Biochemist: This site on a Chloroflexota chorismate mutase mixes greasy side chains with charged ones. How can a nanobody cover the first kind without stranding the second away from water?

Structural biologist: We can compare variants, though every structure and outcome here is computed by modelling, with no experimental measurement behind it.

Biochemist: The target sequence is MLSKLLSLFQTTNIVSVRGATTTNSDTKKEIEIKTNKLLEEIFSSNNIRKEDILFIVFSSTEDLKSYYPATVARKNFGLINESLFSTTEPKIKNNLKLCIRILIIFKSKIPQKDLKFIYLENTKNLRIK

The starting nanobody is QVQLVESGGGSVQAGGSLRLSCAASGSIFWVKEWGWYRQAPGKQRELVAAIDIAYKTNYADFVKGRFTISRDNAKNTVYLQMNSLKPEDTAVYYCKARVRGAGSSGEYYDYWGQGTQVTVSS

The predicted pose of the binder on its target:
Amino acid sequence: MLSKLLSLFQTTNIVSVRGATTTNSDTKKEIEIKTNKLLEEIFSSNNIRKEDILFIVFSSTEDLKSYYPATVARKNFGLINESLFSTTEPKIKNNLKLCIRILIIFKSKIPQKDLKFIYLENTKNLRIK
Amino acid sequence: QVQLVESGGGSVQAGGSLRLSCAASGSIFWVKEWGWYRQAPGKQRELVAAIDIAYKTNYADFVKGRFTISRDNAKNTVYLQMNSLKPEDTAVYYCKARVRGAGSSGEYYDYWGQGTQVTVSS
Repeated sequence: MLSKLLSLFQTTNIVSVRGATTTNSDTKKEIEIKTNKLLEEIFSSNNIRKEDILFIVFSSTEDLKSYYPATVARKNFGLINESLFSTTEPKIKNNLKLCIRILIIFKSKIPQKDLKFIYLENTKNLRIK
Repeated sequence: QVQLVESGGGSVQAGGSLRLSCAASGSIFWVKEWGWYRQAPGKQRELVAAIDIAYKTNYADFVKGRFTISRDNAKNTVYLQMNSLKPEDTAVYYCKARVRGAGSSGEYYDYWGQGTQVTVSS
């Protein structure tokens, strides 16, 4: 009874979710395919509405030079007016190659602890325990 | 609301080619999957080809490499290139889209076009 009443008063909060994937090569086609899949899974797993997105940060390793993952978001998900920012991954010894990471900041009633971080392809060891 | 509009149908001689287009407009986050379907008089509507957002394609067996589905995600448009057309391909062709709406938090909805006639004469 009390928990149902408390859920009626839950507010929309600003939360964040992370995900990552790798490509098989540095090509426009590989970057587009893998970014599409990662974005679709992040949006679907966390019930993200387009109108609730505040901004998205994309980060790529330096060996990915053929296309911007952010252009994939703009063209394939209609994220034209949303703030999309691209950066380079830091160079760390033995880091993953051909890696794309995504951070999404959005409004949600889902608590931060219940968000689903998405790690695809060769990034599955990057999950937080 | 989402609307689908087909174009590119018409009449052609056997062995000829046509290119169908279908554009979606309205409140769209993304189109999860496009499909082309066809219905000949007295027959059930049947899948011709489908393509998902990651460009994975699926073709009906009767296509046998004659048709190619493609999509332009920036334009919310799907295409069907039809080559080596046969009289058996005569039908009304419909596009279908499974859409995540811009205000949707999880739901997909299916939308259909009104259809475009393809007629292949001997």

Numbering runs sequentially along each chain, with no antibody scheme, and edits always refer to the binder. Each step is compared with the parent sequence, the best design so far. What do Y55R, R100Y and Y108K do?

Structural biologist: The modelled interface deteriorates, and the binder docks differently. In CDR2, R55 trades the tyrosine's hydrogen bond to target E32 for one to the target's K75 backbone. In CDR3, Y100 leaves the target's I48 backbone for E40 and S44, while K108 finds no lasting partner.

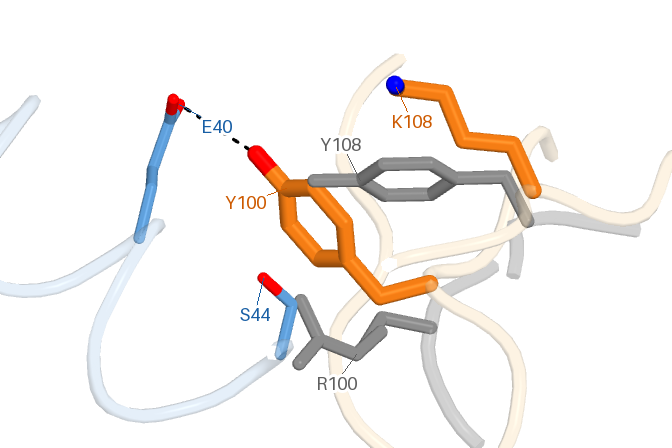
R100Y and Y108K near target E40 and S44, with the old binder laid onto the new pose; old side chains are gray, new ones orange and target residues blue. Here and below, any dashes link polar atoms that lie close in one sampled model; some don't hold up in repeat predictions, and the text doesn't count them.

Biochemist: What about F29V with G103P?

Structural biologist: Predicted binding is far weaker, and the model cannot place the binder reliably. F29, in CDR1, normally rests against target F43, K50 and F77. Valine may be too short, or proline may constrain CDR3.

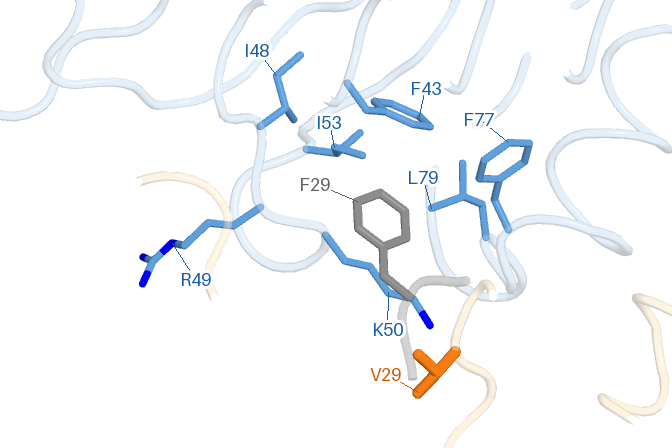
F29V laid onto the earlier pose, near target F43, K50 and F77.

Biochemist: And F29I, G103R and S105G?

Structural biologist: The modelled interface deteriorates sharply. I29 loses the ring's contacts, R103 only grazes target R49 and E51, and G105 loosens its hold on target N47 and R49. A branched side chain seems a poor substitute for the ring.

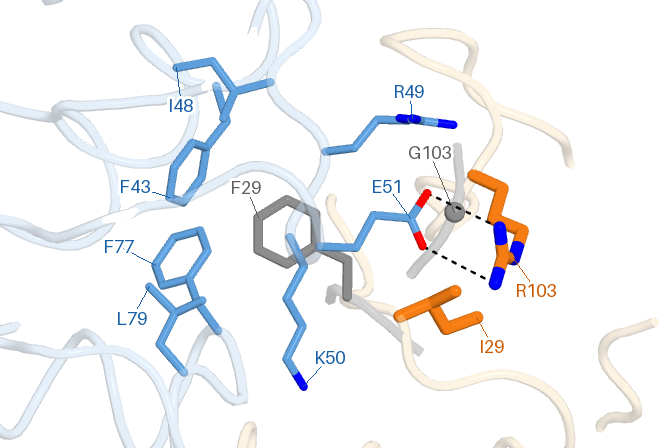
F29I and G103R near target F43, R49, E51 and F77.

Biochemist: How do W30F and G106A fare?

Structural biologist: The modelled interface improves, so this becomes the parent sequence. F30, in CDR1, keeps tryptophan's contacts with target E40, F43 and F77, and A106, in CDR3, adds a methyl against target N47. Binder K32 and I53 settle against target E40, though some backbone hydrogen bonds go. The smaller ring may allow closer seating, but either edit could be responsible.

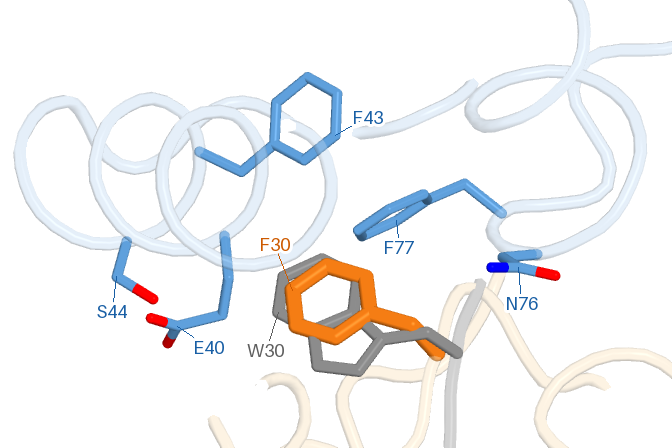
W30F beside target E40, F43 and F77.

Biochemist: What follows from R100W and G103L?

Structural biologist: Predicted binding is much weaker. R100 donates hydrogen bonds to the backbone of target F43 and I48, whereas W100 leans on target E40 and S44. L103 holds nothing, and the binder shifts. Arginine's long, polar reach probably suits those backbone carbonyls better.

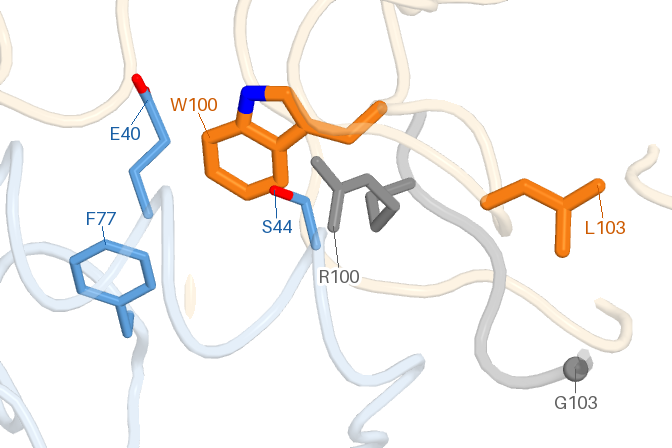
R100W and G103L near target E40, S44 and F77, with the old binder laid onto the new pose.

Biochemist: Suppose we take F30W and Y108H?

Structural biologist: The modelled interface is essentially unchanged, so the parent sequence stays. The binder shifts, and W30 adds contact with target S44, while H108 loses tyrosine's hydrogen bonds to target E40 and S44. Gains and losses may cancel.

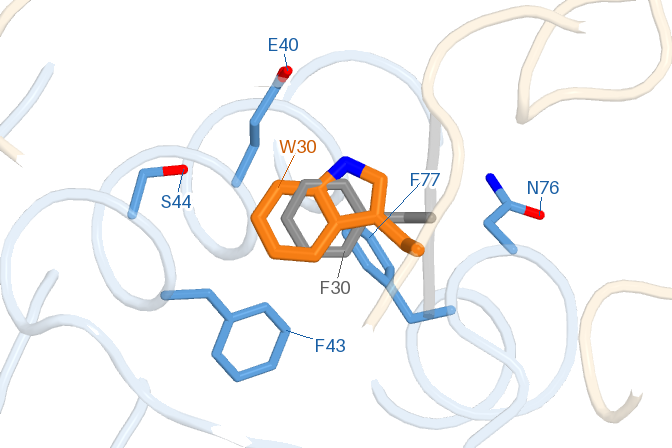
F30W beside target E40, F43, S44 and F77.

Biochemist: What about K32Q and R100M?

Structural biologist: Predicted binding is weaker. Q32, in CDR1, still touches target E40 but cannot form lysine's salt bridge. M100 lies against target S44, with no side-chain donor for the backbone. Losing either positive charge could matter.

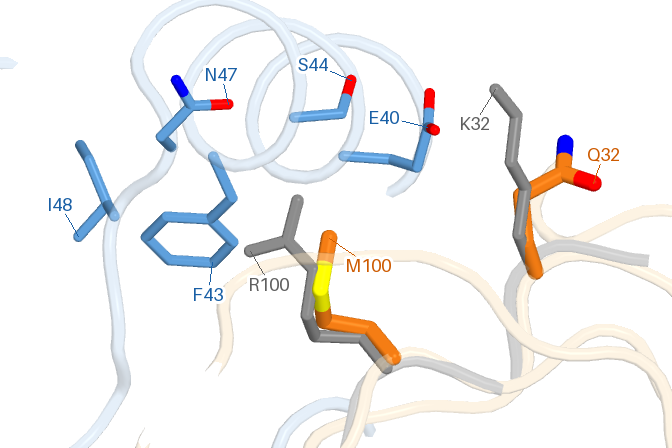
K32Q and R100M near target E40, F43, S44 and I48.

Biochemist: And F29Y with S104R?

Structural biologist: The modelled interface deteriorates greatly. Y29 keeps the contacts with target F43, K50, F77 and L79 and adds R49, while R104, in CDR3, retains the backbone hydrogen bond to target R49. The contacts don't explain this, though burying a hydroxyl or bringing arginines together could be costly.

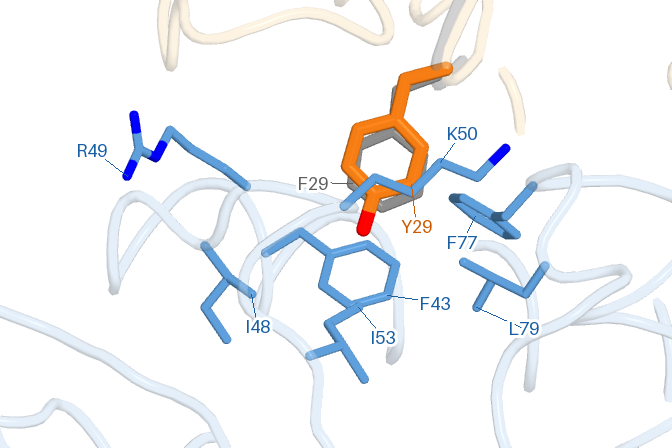
F29Y among target F43, R49, K50, F77 and L79.

Biochemist: What do F29Q and A54F give?

Structural biologist: Far weaker predicted binding. The binder adopts another pose, with Q29 skimming target K37 and E41. Position 54, in CDR2, leaves target K37, and its new ring occupies F29's former patch. That suggests the patch attracts a hydrophobic ring, though filling it this way does not rescue the design.

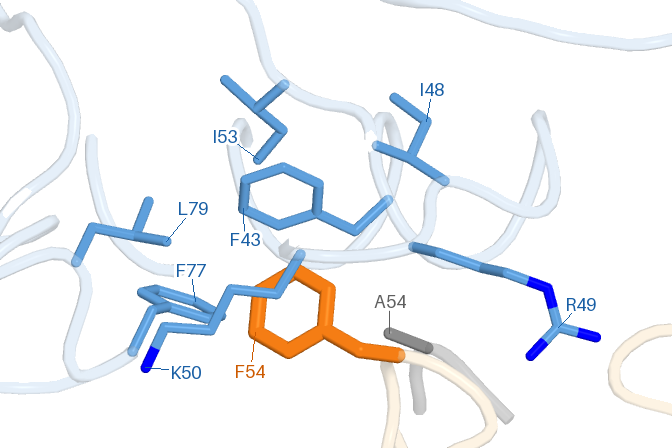
A54F near target F43, K50, F77 and L79, with the old binder laid onto the new pose.

Biochemist: How about F29I with S105A?

Structural biologist: The modelled interface deteriorates. I29 retains target F43 and gains N47, but lets go of K50, F77 and L79. A105 loses serine's faint contact with target R49. The binder slides toward target K75 and N76, perhaps because isoleucine underfills the patch.

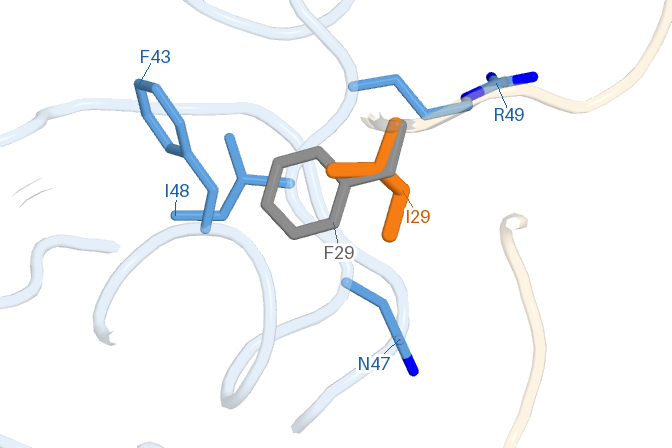
F29I near target F43 and N47, with the old binder laid onto the new pose.

Biochemist: And F29M with A102Q?

Structural biologist: Predicted binding holds about level, and the parent sequence stays. In a shifted pose, M29 touches target F43, I48, R49 and K50, while Q102, in CDR3, reaches target N47. Flexible methionine may adapt where branched side chains cannot, or glutamine may compensate.

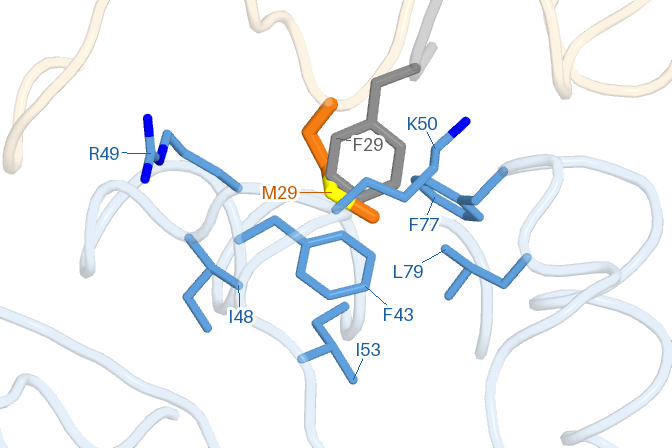
F29M among target F43, I48, R49 and K50.

Biochemist: What happens with F30I and Y55A?

Structural biologist: The modelled interface deteriorates severely. I30 touches the same target residues as the ring, but A55 loses the hydrogen bond and packing with target E32, keeping only I33. The missing tyrosine is the visible loss, although isoleucine may also fit less well.

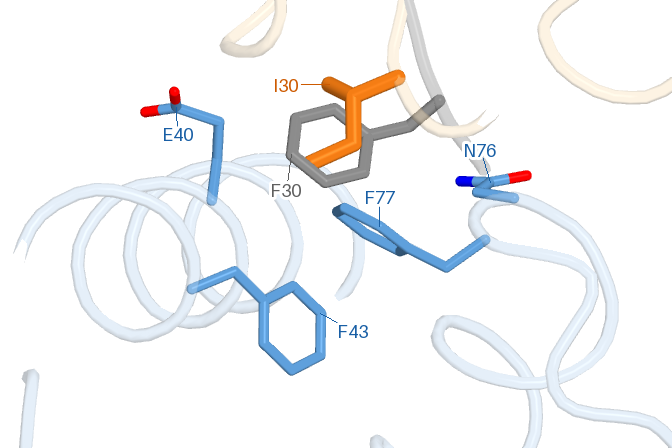
F30I beside target E40, F43 and F77.

Biochemist: And A54G with Y55G?

Structural biologist: Predicted binding weakens. G54 leaves target K37, G55 abandons target E32 and I33, and the binder shifts. Adjacent glycines remove packing surface and probably loosen CDR2.

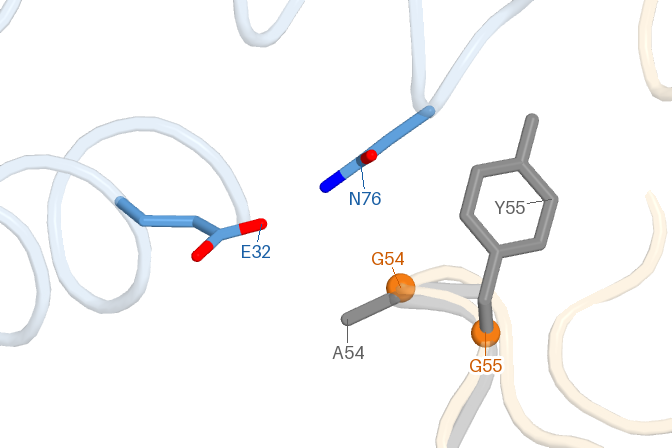
A54G and Y55G near target E32 and N76, with the old binder laid onto the new pose.

Biochemist: What about G103S and S104G?

Structural biologist: The modelled interface improves, giving a new parent sequence. S103 just brushes target E51, and G104 keeps the backbone hydrogen bond to target R49. Contacts hardly change, so moving the glycine may simply ease the turn in CDR3.

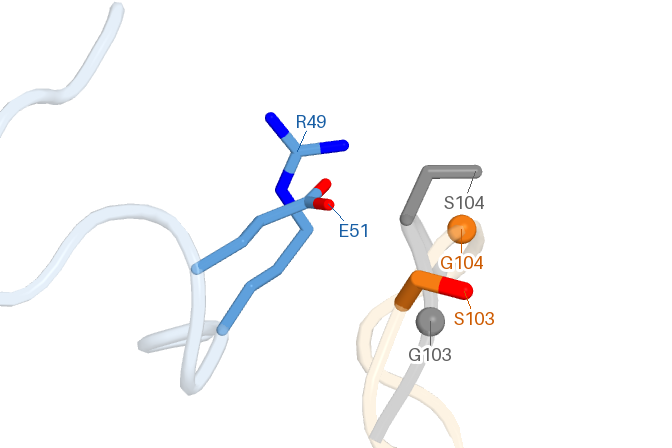
G103S and S104G near target R49 and E51.

Biochemist: How do F29Y, A102S and A106Y fare?

Structural biologist: Predicted binding is far weaker. Y29 gains target R49 but loses F77 and L79, S102 remains peripheral, and Y106 spreads over target N47 and R49. Binder Y108 loses its hydrogen bond to target S44. The hydroxyl at 29 is again a suspect, though never tested alone.

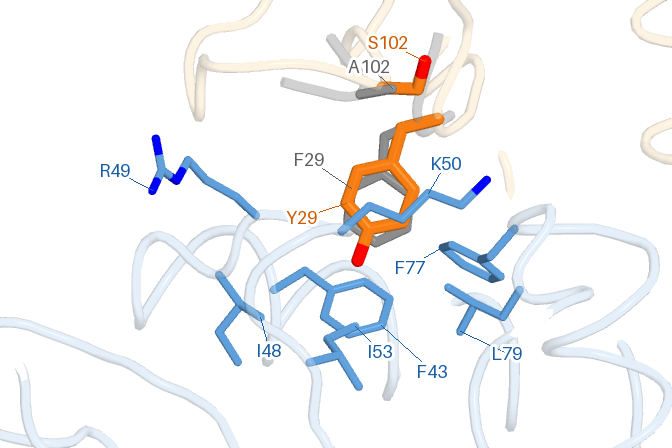
F29Y and A102S near target F43, R49, K50 and F77.

Biochemist: And V31I, D52T and S105P?

Structural biologist: Predicted binding is stronger, and these edits join the parent sequence. They sit in CDR1, CDR2 and CDR3 respectively, and none makes persistent target contact before or after. Any explanation is indirect: proline might stiffen its loop, or removing aspartate might help near an acidic surface.

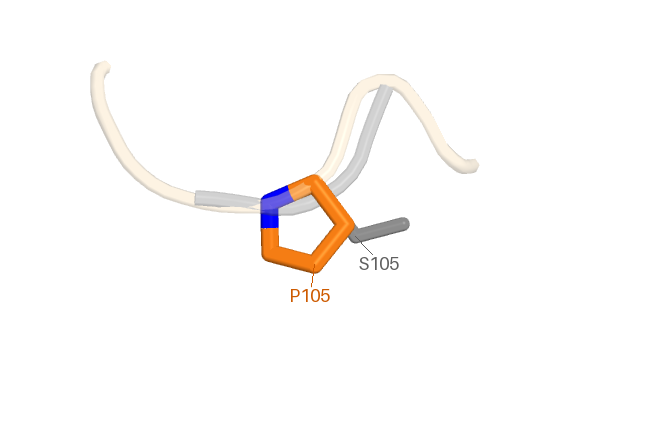
S105P, with no target residue close enough to draw.

Biochemist: What do F30W and G104S do?

Structural biologist: The modelled interface deteriorates markedly. W30 keeps the same partners, but S104 loses glycine's light contact with target R49 and E51. Binder K32 and I53 stop packing against target E40, and A54 leaves target K37. Tryptophan was tolerated alongside Y108H, so serine or the changed background may contribute.

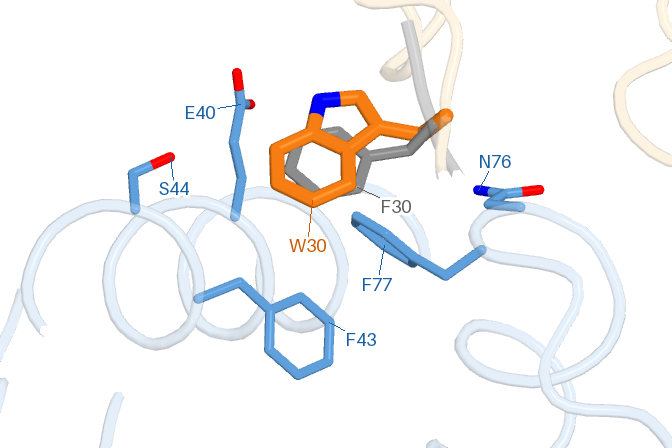
F30W beside target E40, F43 and F77.

Biochemist: And F30N with G104P?

Structural biologist: Predicted binding is much weaker. N30 hydrogen-bonds to target S44 and still touches F77, but gives up E40 and F43. P104 makes no lasting contact, and as the binder shifts, its I53 loses a backbone hydrogen bond to target N36. A small amide probably cannot replace the ring, and proline may distort the turn.

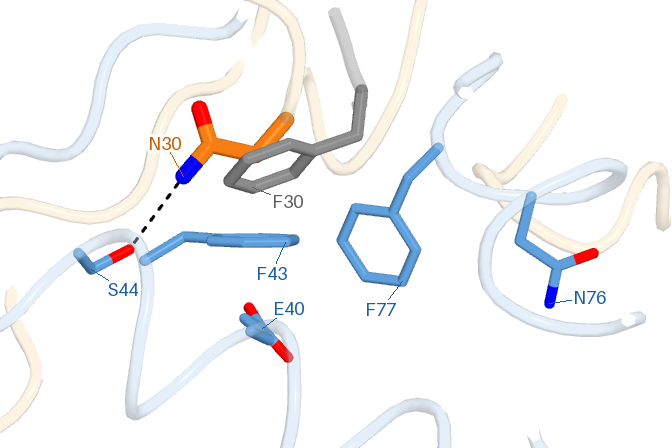
F30N near target F43, S44 and F77.

Biochemist: Which design comes out best overall?

Structural biologist: The one carrying W30F, V31I, D52T, G103S, S104G, S105P and G106A. Its interface is confidently modelled, and predicted binding is far stronger than at the start.

Its sequence is QVQLVESGGGSVQAGGSLRLSCAASGSIFFIKEWGWYRQAPGKQRELVAAITIAYKTNYADFVKGRFTISRDNAKNTVYLQMNSLKPEDTAVYYCKARVRGASGPAEYYDYWGQGTQVTVSS

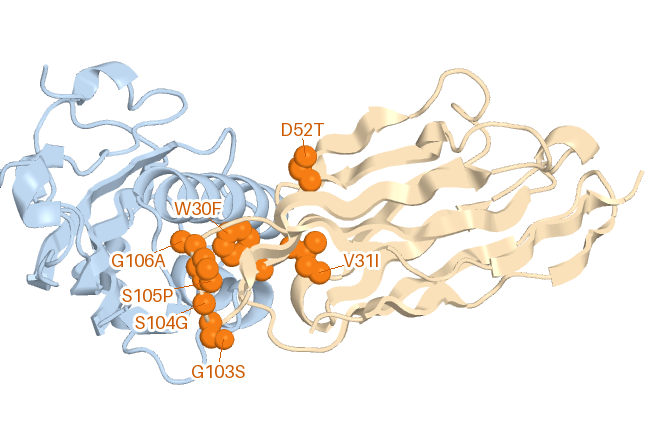
The final complex, with the target pale blue, the binder pale orange and side chains that differ from the start as orange spheres.

Biochemist: So what does this target want from a binder?

Structural biologist: The predictions favor a hydrophobic centre with a polar rim, though paired edits leave individual credit uncertain. Phenylalanines at binder 29 and 30 cover target F43 and F77, helped by binder I53, whose backbone bonds to target N36. Around them, binder K32 supplies a positive charge for target E40, Y55 a hydroxyl for target E32, R100 a donor for the target's I48 backbone, and Y108 hydrogen bonds to target E40 and S44. Small side chains suit binder 54 and 106, and the favored CDR3 has glycine at 104 and proline at 105.

The predictions argue against branched or polar replacements at 29 and 30, although methionine at 29 held level in one pairing. They also discourage stripping Y55 or replacing R100 with a hydrophobic or aromatic side chain.